Interviewer: The target is a DUF3293 domain-containing protein from an Opitutae bacterium: MTLSPSPSRRGAFFFYADALAKTSMNPAYFETVFLVDPKFVGHPPERFAVITAHNPKDQLLDENENRRLLEKLEESLLDSDKSFFPVTGSSPDGTHKEAGFGISCTLREALCIGMGFNQNAIYWIERENLQVIECSSGKAQDLGSWKDRLRT

The starting minibinder is: SEVERFIEYMSREMSGRLSDEDRERALAILREFLDGDDPIYEGLRDRLSEMSADEVIDFLRRLLED

Predicted complex (target, then binder):
């Protein structure tokens, strides 16, 4: 897990003239597998995102804080009438897990959700093609097939 | 308003970076984010205020590709 530096926040809608920082995604984002209950596996949406609210800005939070943030994400999805299913992102050895959701939505909606929950990246799946996308830049890296990362 | 000031600022920052057509499209998307009531946009304003103009432009440009 990578702790990325964050710029200082100034009041709403004010801008600051900091130099552009290079962003690097945690290498774990490229190795992630997805734990999904078998009942959700058979007919995935053609386009969906996997998004967690855990550990905003890649900074570890305690279990209670992460649970509260995930509950807020779920409430937002319900209030927006989104179709979603539980997905847990996991390291291949199972030692690091972040609960989240697979969300049937547009890419615009996915990036807005990730940004709104202070996630550095989200996963985007389009017709089995899996990408990880850095939220602030929109830069994407192909990770191959969703099925190859799926664990039931 | 703060939203109008931000829109004007970003319009100037996009000048020379995007075509007039893409700039209009990007600003419309940005206005939807800032003025919209959909709960999925909650918190987006604070995150946008932390980004440089270049980062906001790159973010919006990605959205134009959809």
């Amino acid at each position: 897990m990578t702790l990325s530096p964050s710029p200082s926040r100034r009041g709403a809608f004010f801008f600051y003239a900091d130099a552009l920082a290079k962003t690097s995604m945690n290498p774990a984002y490229f190795e992630t597998v997805f734990l999904v209950d078998p009942k959700f596996v058979g007919h995935p949406p053609e386009r969906f995102a996997v998004i967690t609210a855990h550990n905003p800005k890649d900074q570890l939070l305690d279990e209670n804080e992460n649970r509260r943030l995930l509950e807020k994400l779920e409430e937002s999805l319900l209030d927006s009438d989104k179709s979603f299913f539980p997905v847990t992102g996991s390291s291949p050895d199972g030692t690091h897990k972040e609960a989240g959701f697979g969300i049937s939505c547009t890419l615009r909606e996915a990036l807005c959700i990730g940004m709104g929950f202070n996630q550095n990246a989200i996963y985007w799946i389009e017709r089995e093609n899996l990408q990880v996308i850095e939220c602030s830049s929109g830069k994407a890296q192909d990770l191959g097939s969703w099925k190859d990362r799926l664990r039931t | 308003s703060e939203v109008e000031r931000f829109i004007e600022y970003m319009s100037r920052e996009m000048s020379g970076r995007l075509s007039d057509e893409d700039r209009e499209r990007a600003l419309a998307i940005l206005r939807e984010f800032l003025d919209g009531d959909d709960p999925i946009y909650e918190g987006l304003r604070d995150r946008l205020s932390e980004m440089s103009a270049d980062e906001v432009i790159d973010f919006l440009r990605r959205l134009l590709e959809d």

All structures and outcomes here are computed predictions, not laboratory measurements.

What does editing binder Pro39 to Leu, in helix 3, do?

Designer: It is predicted to be neutral, so Pro39 stays. Proline rests against target Asp79, whereas leucine meets target Glu75 in a shifted pose that trades some contacts for others.

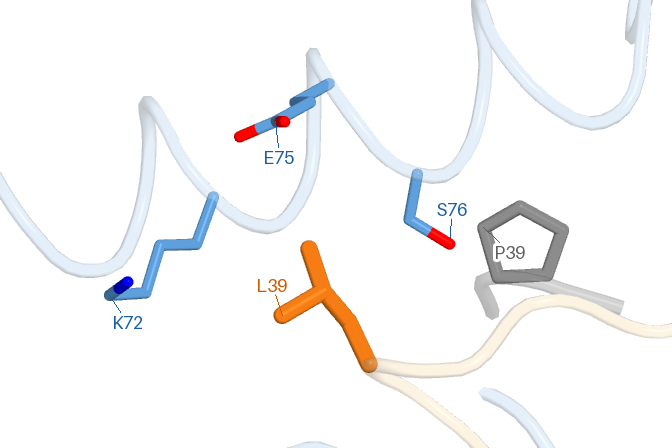
Pro39 to Leu, with the old side chain gray, the new one orange, and target Lys72, Glu75 and Ser76 blue. In every panel, a dashed line is a polar contact in that particular model; the description keeps to bonds found in a majority of the models.

Interviewer: And Asp66 to Val, at the binder's C-terminus?

Designer: This mutant ranks far better and becomes the best design so far. Aspartate only grazes target Leu107, while valine settles against Leu107 and Arg108. A nonpolar group probably suits the leucine and the arginine's hydrocarbon stem, though the pose also shifts, adding hydrogen bonds to target Ser80 and Asn118.

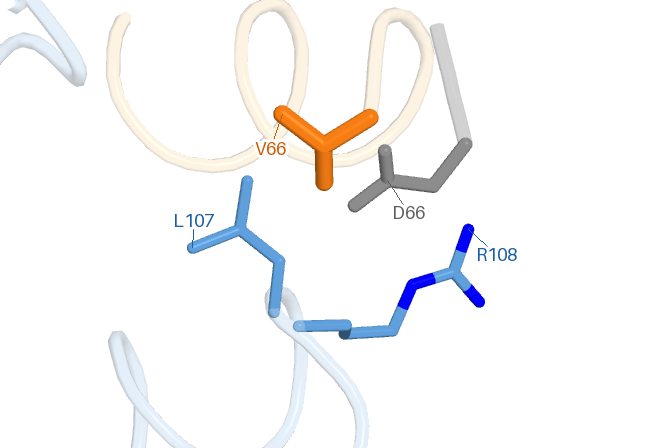
Asp66 to Val, beside target Leu107 and Arg108.

Interviewer: What about Arg62 to Ala, in helix 4?

Designer: It is computed to be favorable and is carried forward. Arginine hydrogen-bonds to the backbone of target Ser137 and Gly138; alanine simply touches Ser137. Removing bulk may let neighbors settle, since binder Leu44, Phe59 and Val66 gain contacts with target Met115, Cys135 and Leu111, respectively.

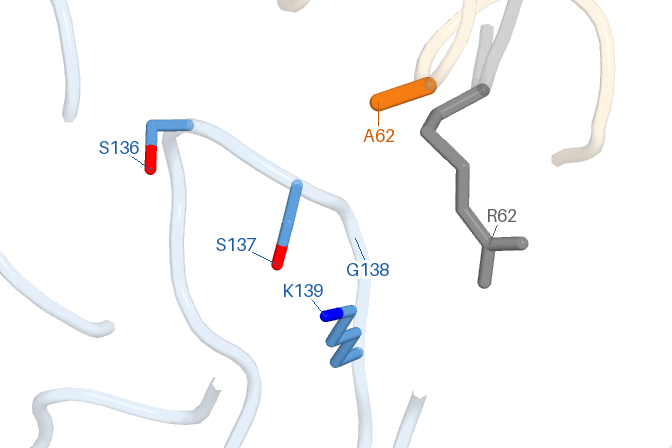
Arg62 to Ala, near target Ser136, Ser137 and Gly138.

Interviewer: How does Phe33 to Tyr, in helix 2, fare?

Designer: It is a far poorer predicted binder and is dropped. Phenylalanine lies against target Cys112, but tyrosine meets target Arg108 instead, and nearby contacts rearrange. The added hydroxyl may be hard to accommodate in a nonpolar spot.

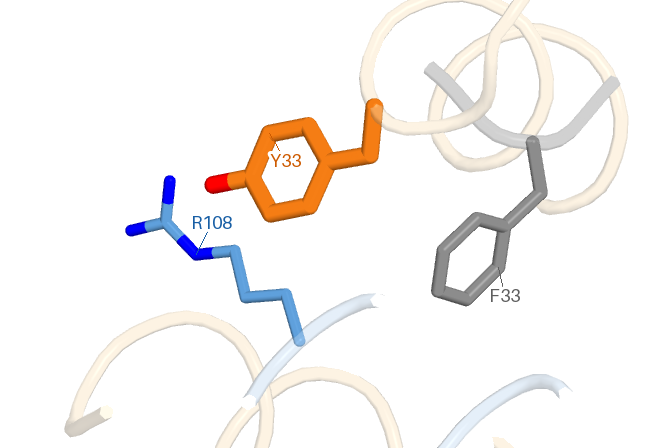
Phe33 to Tyr, beside target Arg108.

Interviewer: What happens with Arg47 to Gly, in helix 3?

Designer: The ranking hardly moves, so Arg47 stays. Glycine gives up a hydrogen bond to target Asn118 but also removes a positive charge near target Lys57. Those effects may cancel.

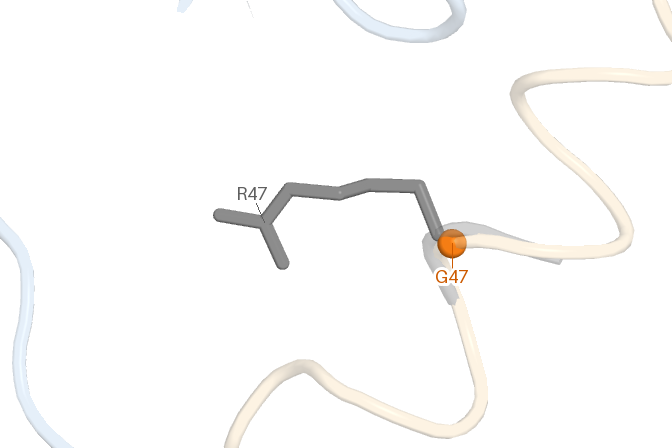
Arg47 to Gly, with no target residue near enough to be drawn.

Interviewer: And Leu63 to Gln, in helix 4?

Designer: It is level by the score and is not kept. Both residues hydrogen-bond to target Arg108 through their backbone. Glutamine adds a side-chain bond to that arginine, perhaps offsetting the loss of leucine's contacts with target Leu111 and Cys112.

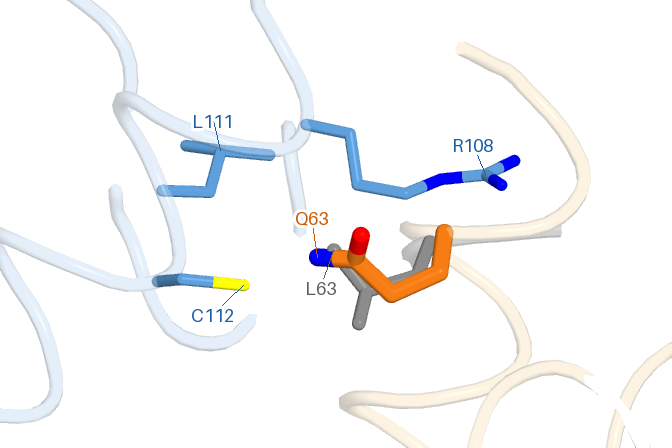
Leu63 to Gln, near target Arg108, Leu111 and Cys112.

Interviewer: What does Phe33 to Met do?

Designer: The edit is computed to be neutral, leaving Phe33 in place. Methionine preserves the contact with target Cys112 that tyrosine loses, suggesting that nonpolar character matters more here than an aromatic ring.

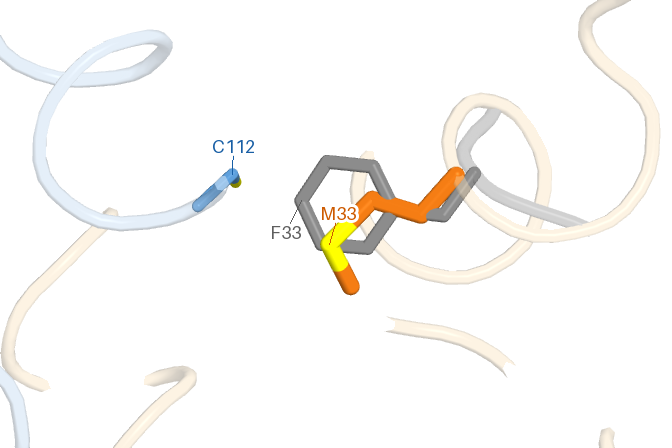
Phe33 to Met, beside target Cys112.

Interviewer: Suppose helix 3 takes both Leu44 to Asn and Arg47 to Lys?

Designer: That mutant ranks worse, and neither edit is kept. Leucine covers target Cys112 and Met115; asparagine hydrogen-bonds to the Cys112 backbone but leaves Met115. The new lysine touches Met115 and, like arginine, bonds to target Asn118 near Lys57. Polarity at position 44 is a plausible cause, but this pair cannot establish it.

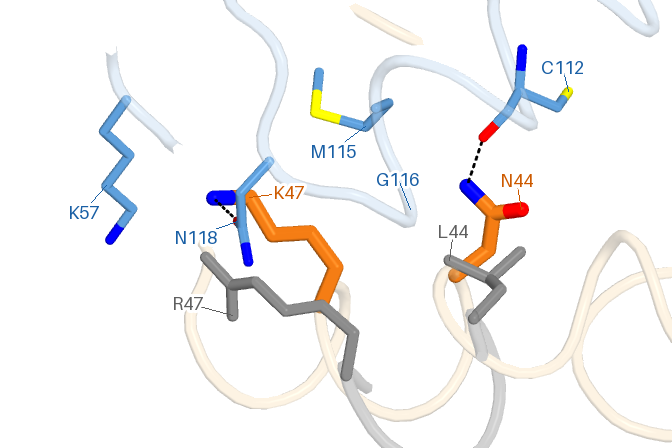
Leu44 to Asn and Arg47 to Lys, near target Lys57, Cys112, Met115 and Asn118.

Interviewer: How about Ile29 to Asp in helix 2, with Phe59 to Leu in helix 4?

Designer: Together they rank about the same and are not adopted. Aspartate replaces isoleucine's packing against target Arg108 with a salt bridge. Phenylalanine reaches target Leu111, Cys112, Met115 and Cys135, while leucine reaches only Met115. A gain at one site could be masking a loss at the other.

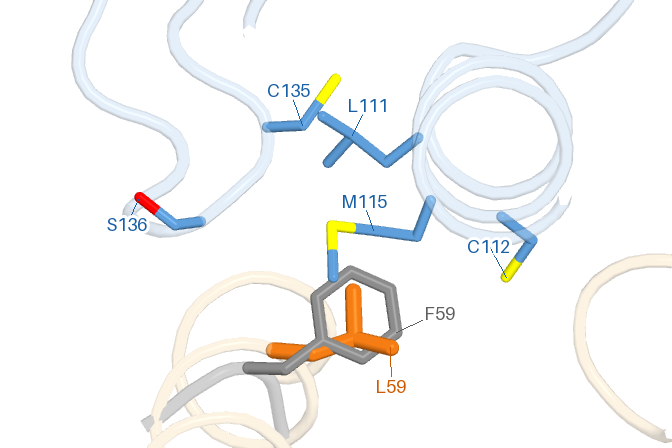
Phe59 to Leu, near target Leu111, Cys112, Met115 and Cys135.

Interviewer: And Ile29 to Leu, with Asp58 to Glu in helix 4?

Designer: The pair is superior by the score, so both join the best design so far. Leucine keeps the contact with target Arg108. Aspartate merely brushes target Ser136, whereas the longer glutamate lies against Ser136 and Ser137. Extra reach may help, but neither edit can be credited alone.

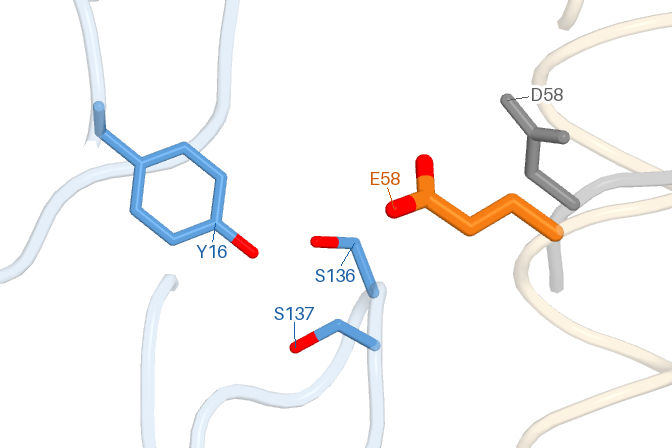
Asp58 to Glu, near target Tyr16, Ser136 and Ser137.

Interviewer: What comes of Leu44 to His?

Designer: It is predicted to be strongly deleterious, so Leu44 stays. Like asparagine, histidine bonds to the backbone of target Cys112 and loses leucine's contact with Met115. A hydrogen bond seems a poor exchange for nonpolar packing here.

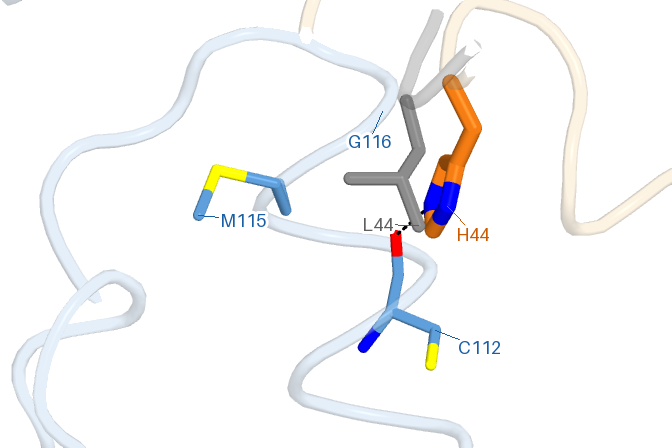
Leu44 to His, near target Cys112, Met115 and Gly116.

Interviewer: How does Leu63 to Tyr compare?

Designer: It is inferior by the score and is set aside. Tyrosine still touches target Leu111 and Cys112 and adds hydrogen bonds to the backbone of Leu111 and Cys135. However, it no longer leans on target Arg108, and binder Phe59 loses Leu111, so the ring may crowd its neighbor.

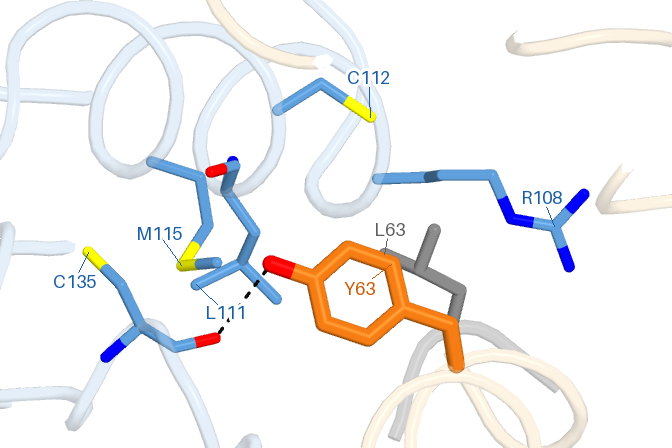
Leu63 to Tyr, near target Arg108, Leu111, Cys112 and Cys135.

Interviewer: What about Phe59 to Trp?

Designer: This edit is computed to be unfavorable and is dropped. Tryptophan keeps target Cys112 and Met115, reaches Ser136 and bonds to the Cys135 backbone, but loses Leu111. The larger ring apparently fits less well between the target's helix and loop.

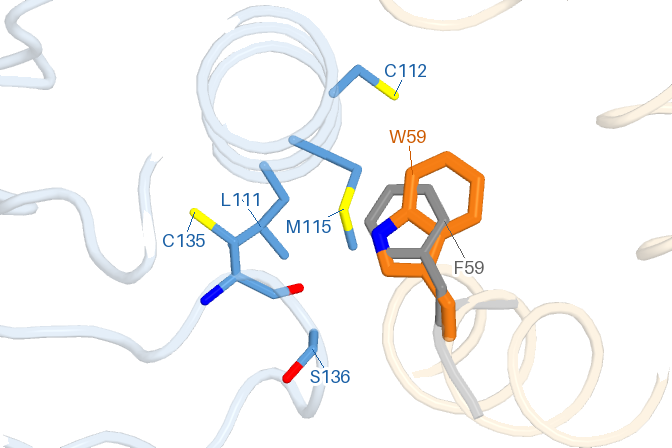
Phe59 to Trp, near target Leu111, Met115, Cys135 and Ser136.

Interviewer: And Leu44 to His combined with Val66 to Glu?

Designer: The mutant ranks far worse, and neither edit is kept. Histidine again bonds to the target Cys112 backbone, this time also touching Met115 and Gly116. Glutamate only skims target Leu107, where valine contacts Leu107, Arg108 and Leu111. Histidine alone already ranks far worse, so glutamate's share is unclear.

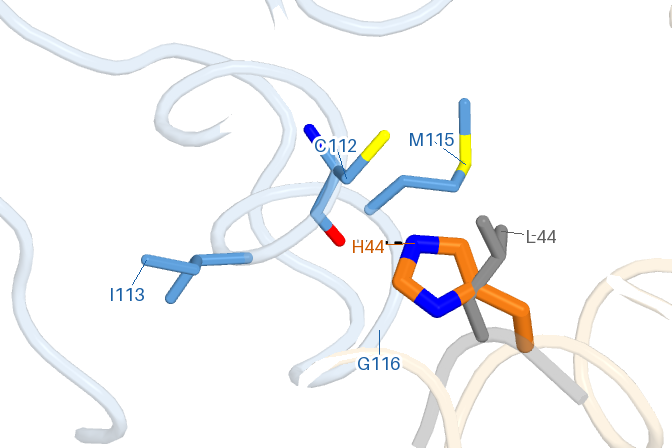
Leu44 to His, near target Cys112, Ile113, Met115 and Gly116.

Interviewer: What does Phe59 to Ile give?

Designer: A much poorer predicted binder, so Phe59 stays. Isoleucine retains target Met115 but loses Leu111, Cys112 and Cys135. Leucine does likewise in a neutral mutant, so these losses alone don't explain the result. Isoleucine's branching near the backbone may suit the helix less, or the accompanying Asp29 may compensate in that earlier mutant.

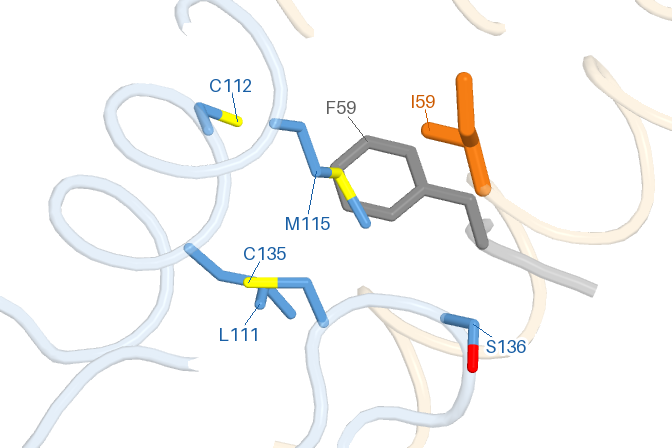
Phe59 to Ile, near target Leu111, Cys112, Met115 and Cys135.

Interviewer: How about Leu44 to Trp, with Met51 to Ile in the loop after helix 3?

Designer: The combination is computed to be highly unfavorable and is discarded. Tryptophan keeps target Met115 but loses Cys112, while isoleucine gives up methionine's contact with Met115. Both are nonpolar, so shape is the likelier problem, though either edit could be responsible.

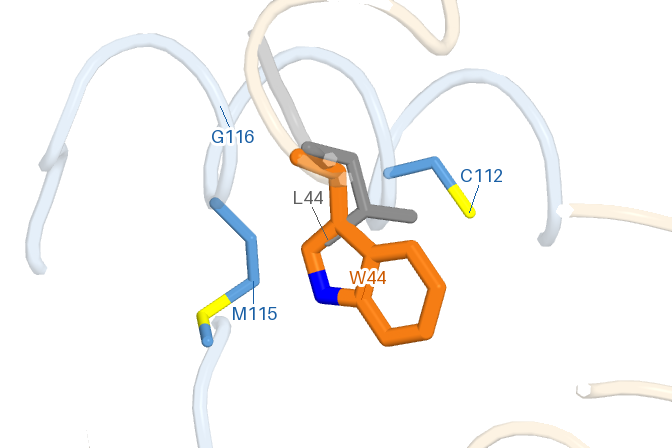
Leu44 to Trp, near target Cys112, Met115 and Gly116.

Interviewer: And Arg47 to Lys by itself?

Designer: It is predicted to be neutral, and Arg47 remains. Lysine likewise touches target Met115, bonds to Asn118 and sits near Lys57. This points to Asn44 as the likely liability in the earlier pair.

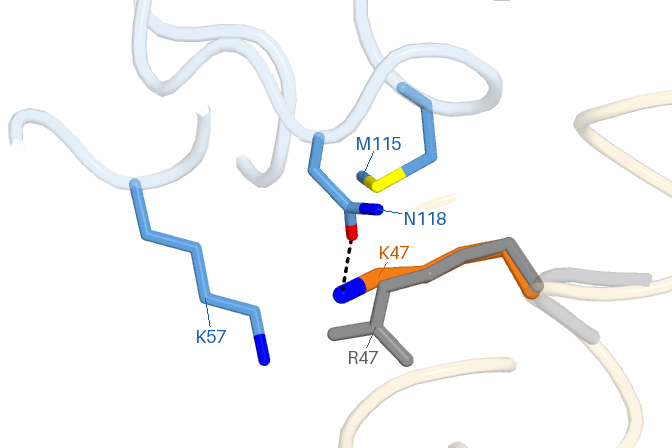
Arg47 to Lys, near target Lys57, Met115 and Asn118.

Interviewer: Which design is best overall?

Designer: The one carrying Ile29 to Leu, Asp58 to Glu, Arg62 to Ala and Asp66 to Val. It ranks far better than the start and has a confidently predicted interface: SEVERFIEYMSREMSGRLSDEDRERALALLREFLDGDDPIYEGLRDRLSEMSADEVIEFLRALLEV

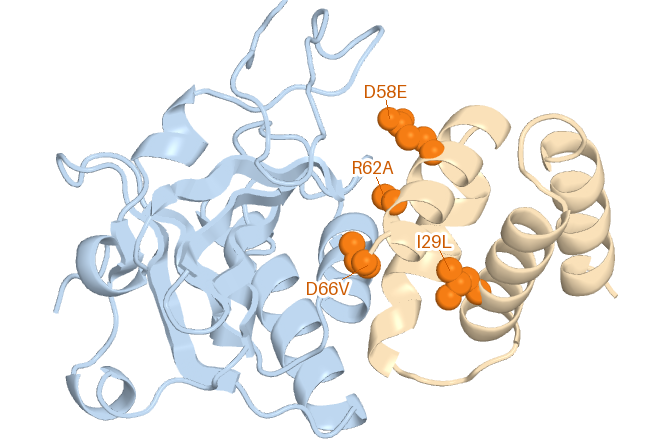
The final complex, with the target pale blue, the binder pale orange and the changed side chains as orange spheres.

Interviewer: What does this target want from a binder?

Designer: The predictions favor well-fitted nonpolar side chains along the target helix bearing Leu107, Arg108, Leu111, Cys112 and Met115. On the binder, that means valine rather than aspartate at 66, leucine at 44, phenylalanine at 59, and phenylalanine or methionine at 33. Position 63 accepts leucine or glutamine. Facing the target loop around Ser137, they favor a small alanine at 62, and glutamate at 58 when paired with leucine at 29. Positions 39 and 47 tolerate the replacements tried.

They disfavor histidine and probably other polar residues at 44, tyrosine at 33 or 63, and tryptophan or isoleucine at 59. In these models, a new hydrogen bond to the target's backbone does not make up for disturbed nonpolar packing.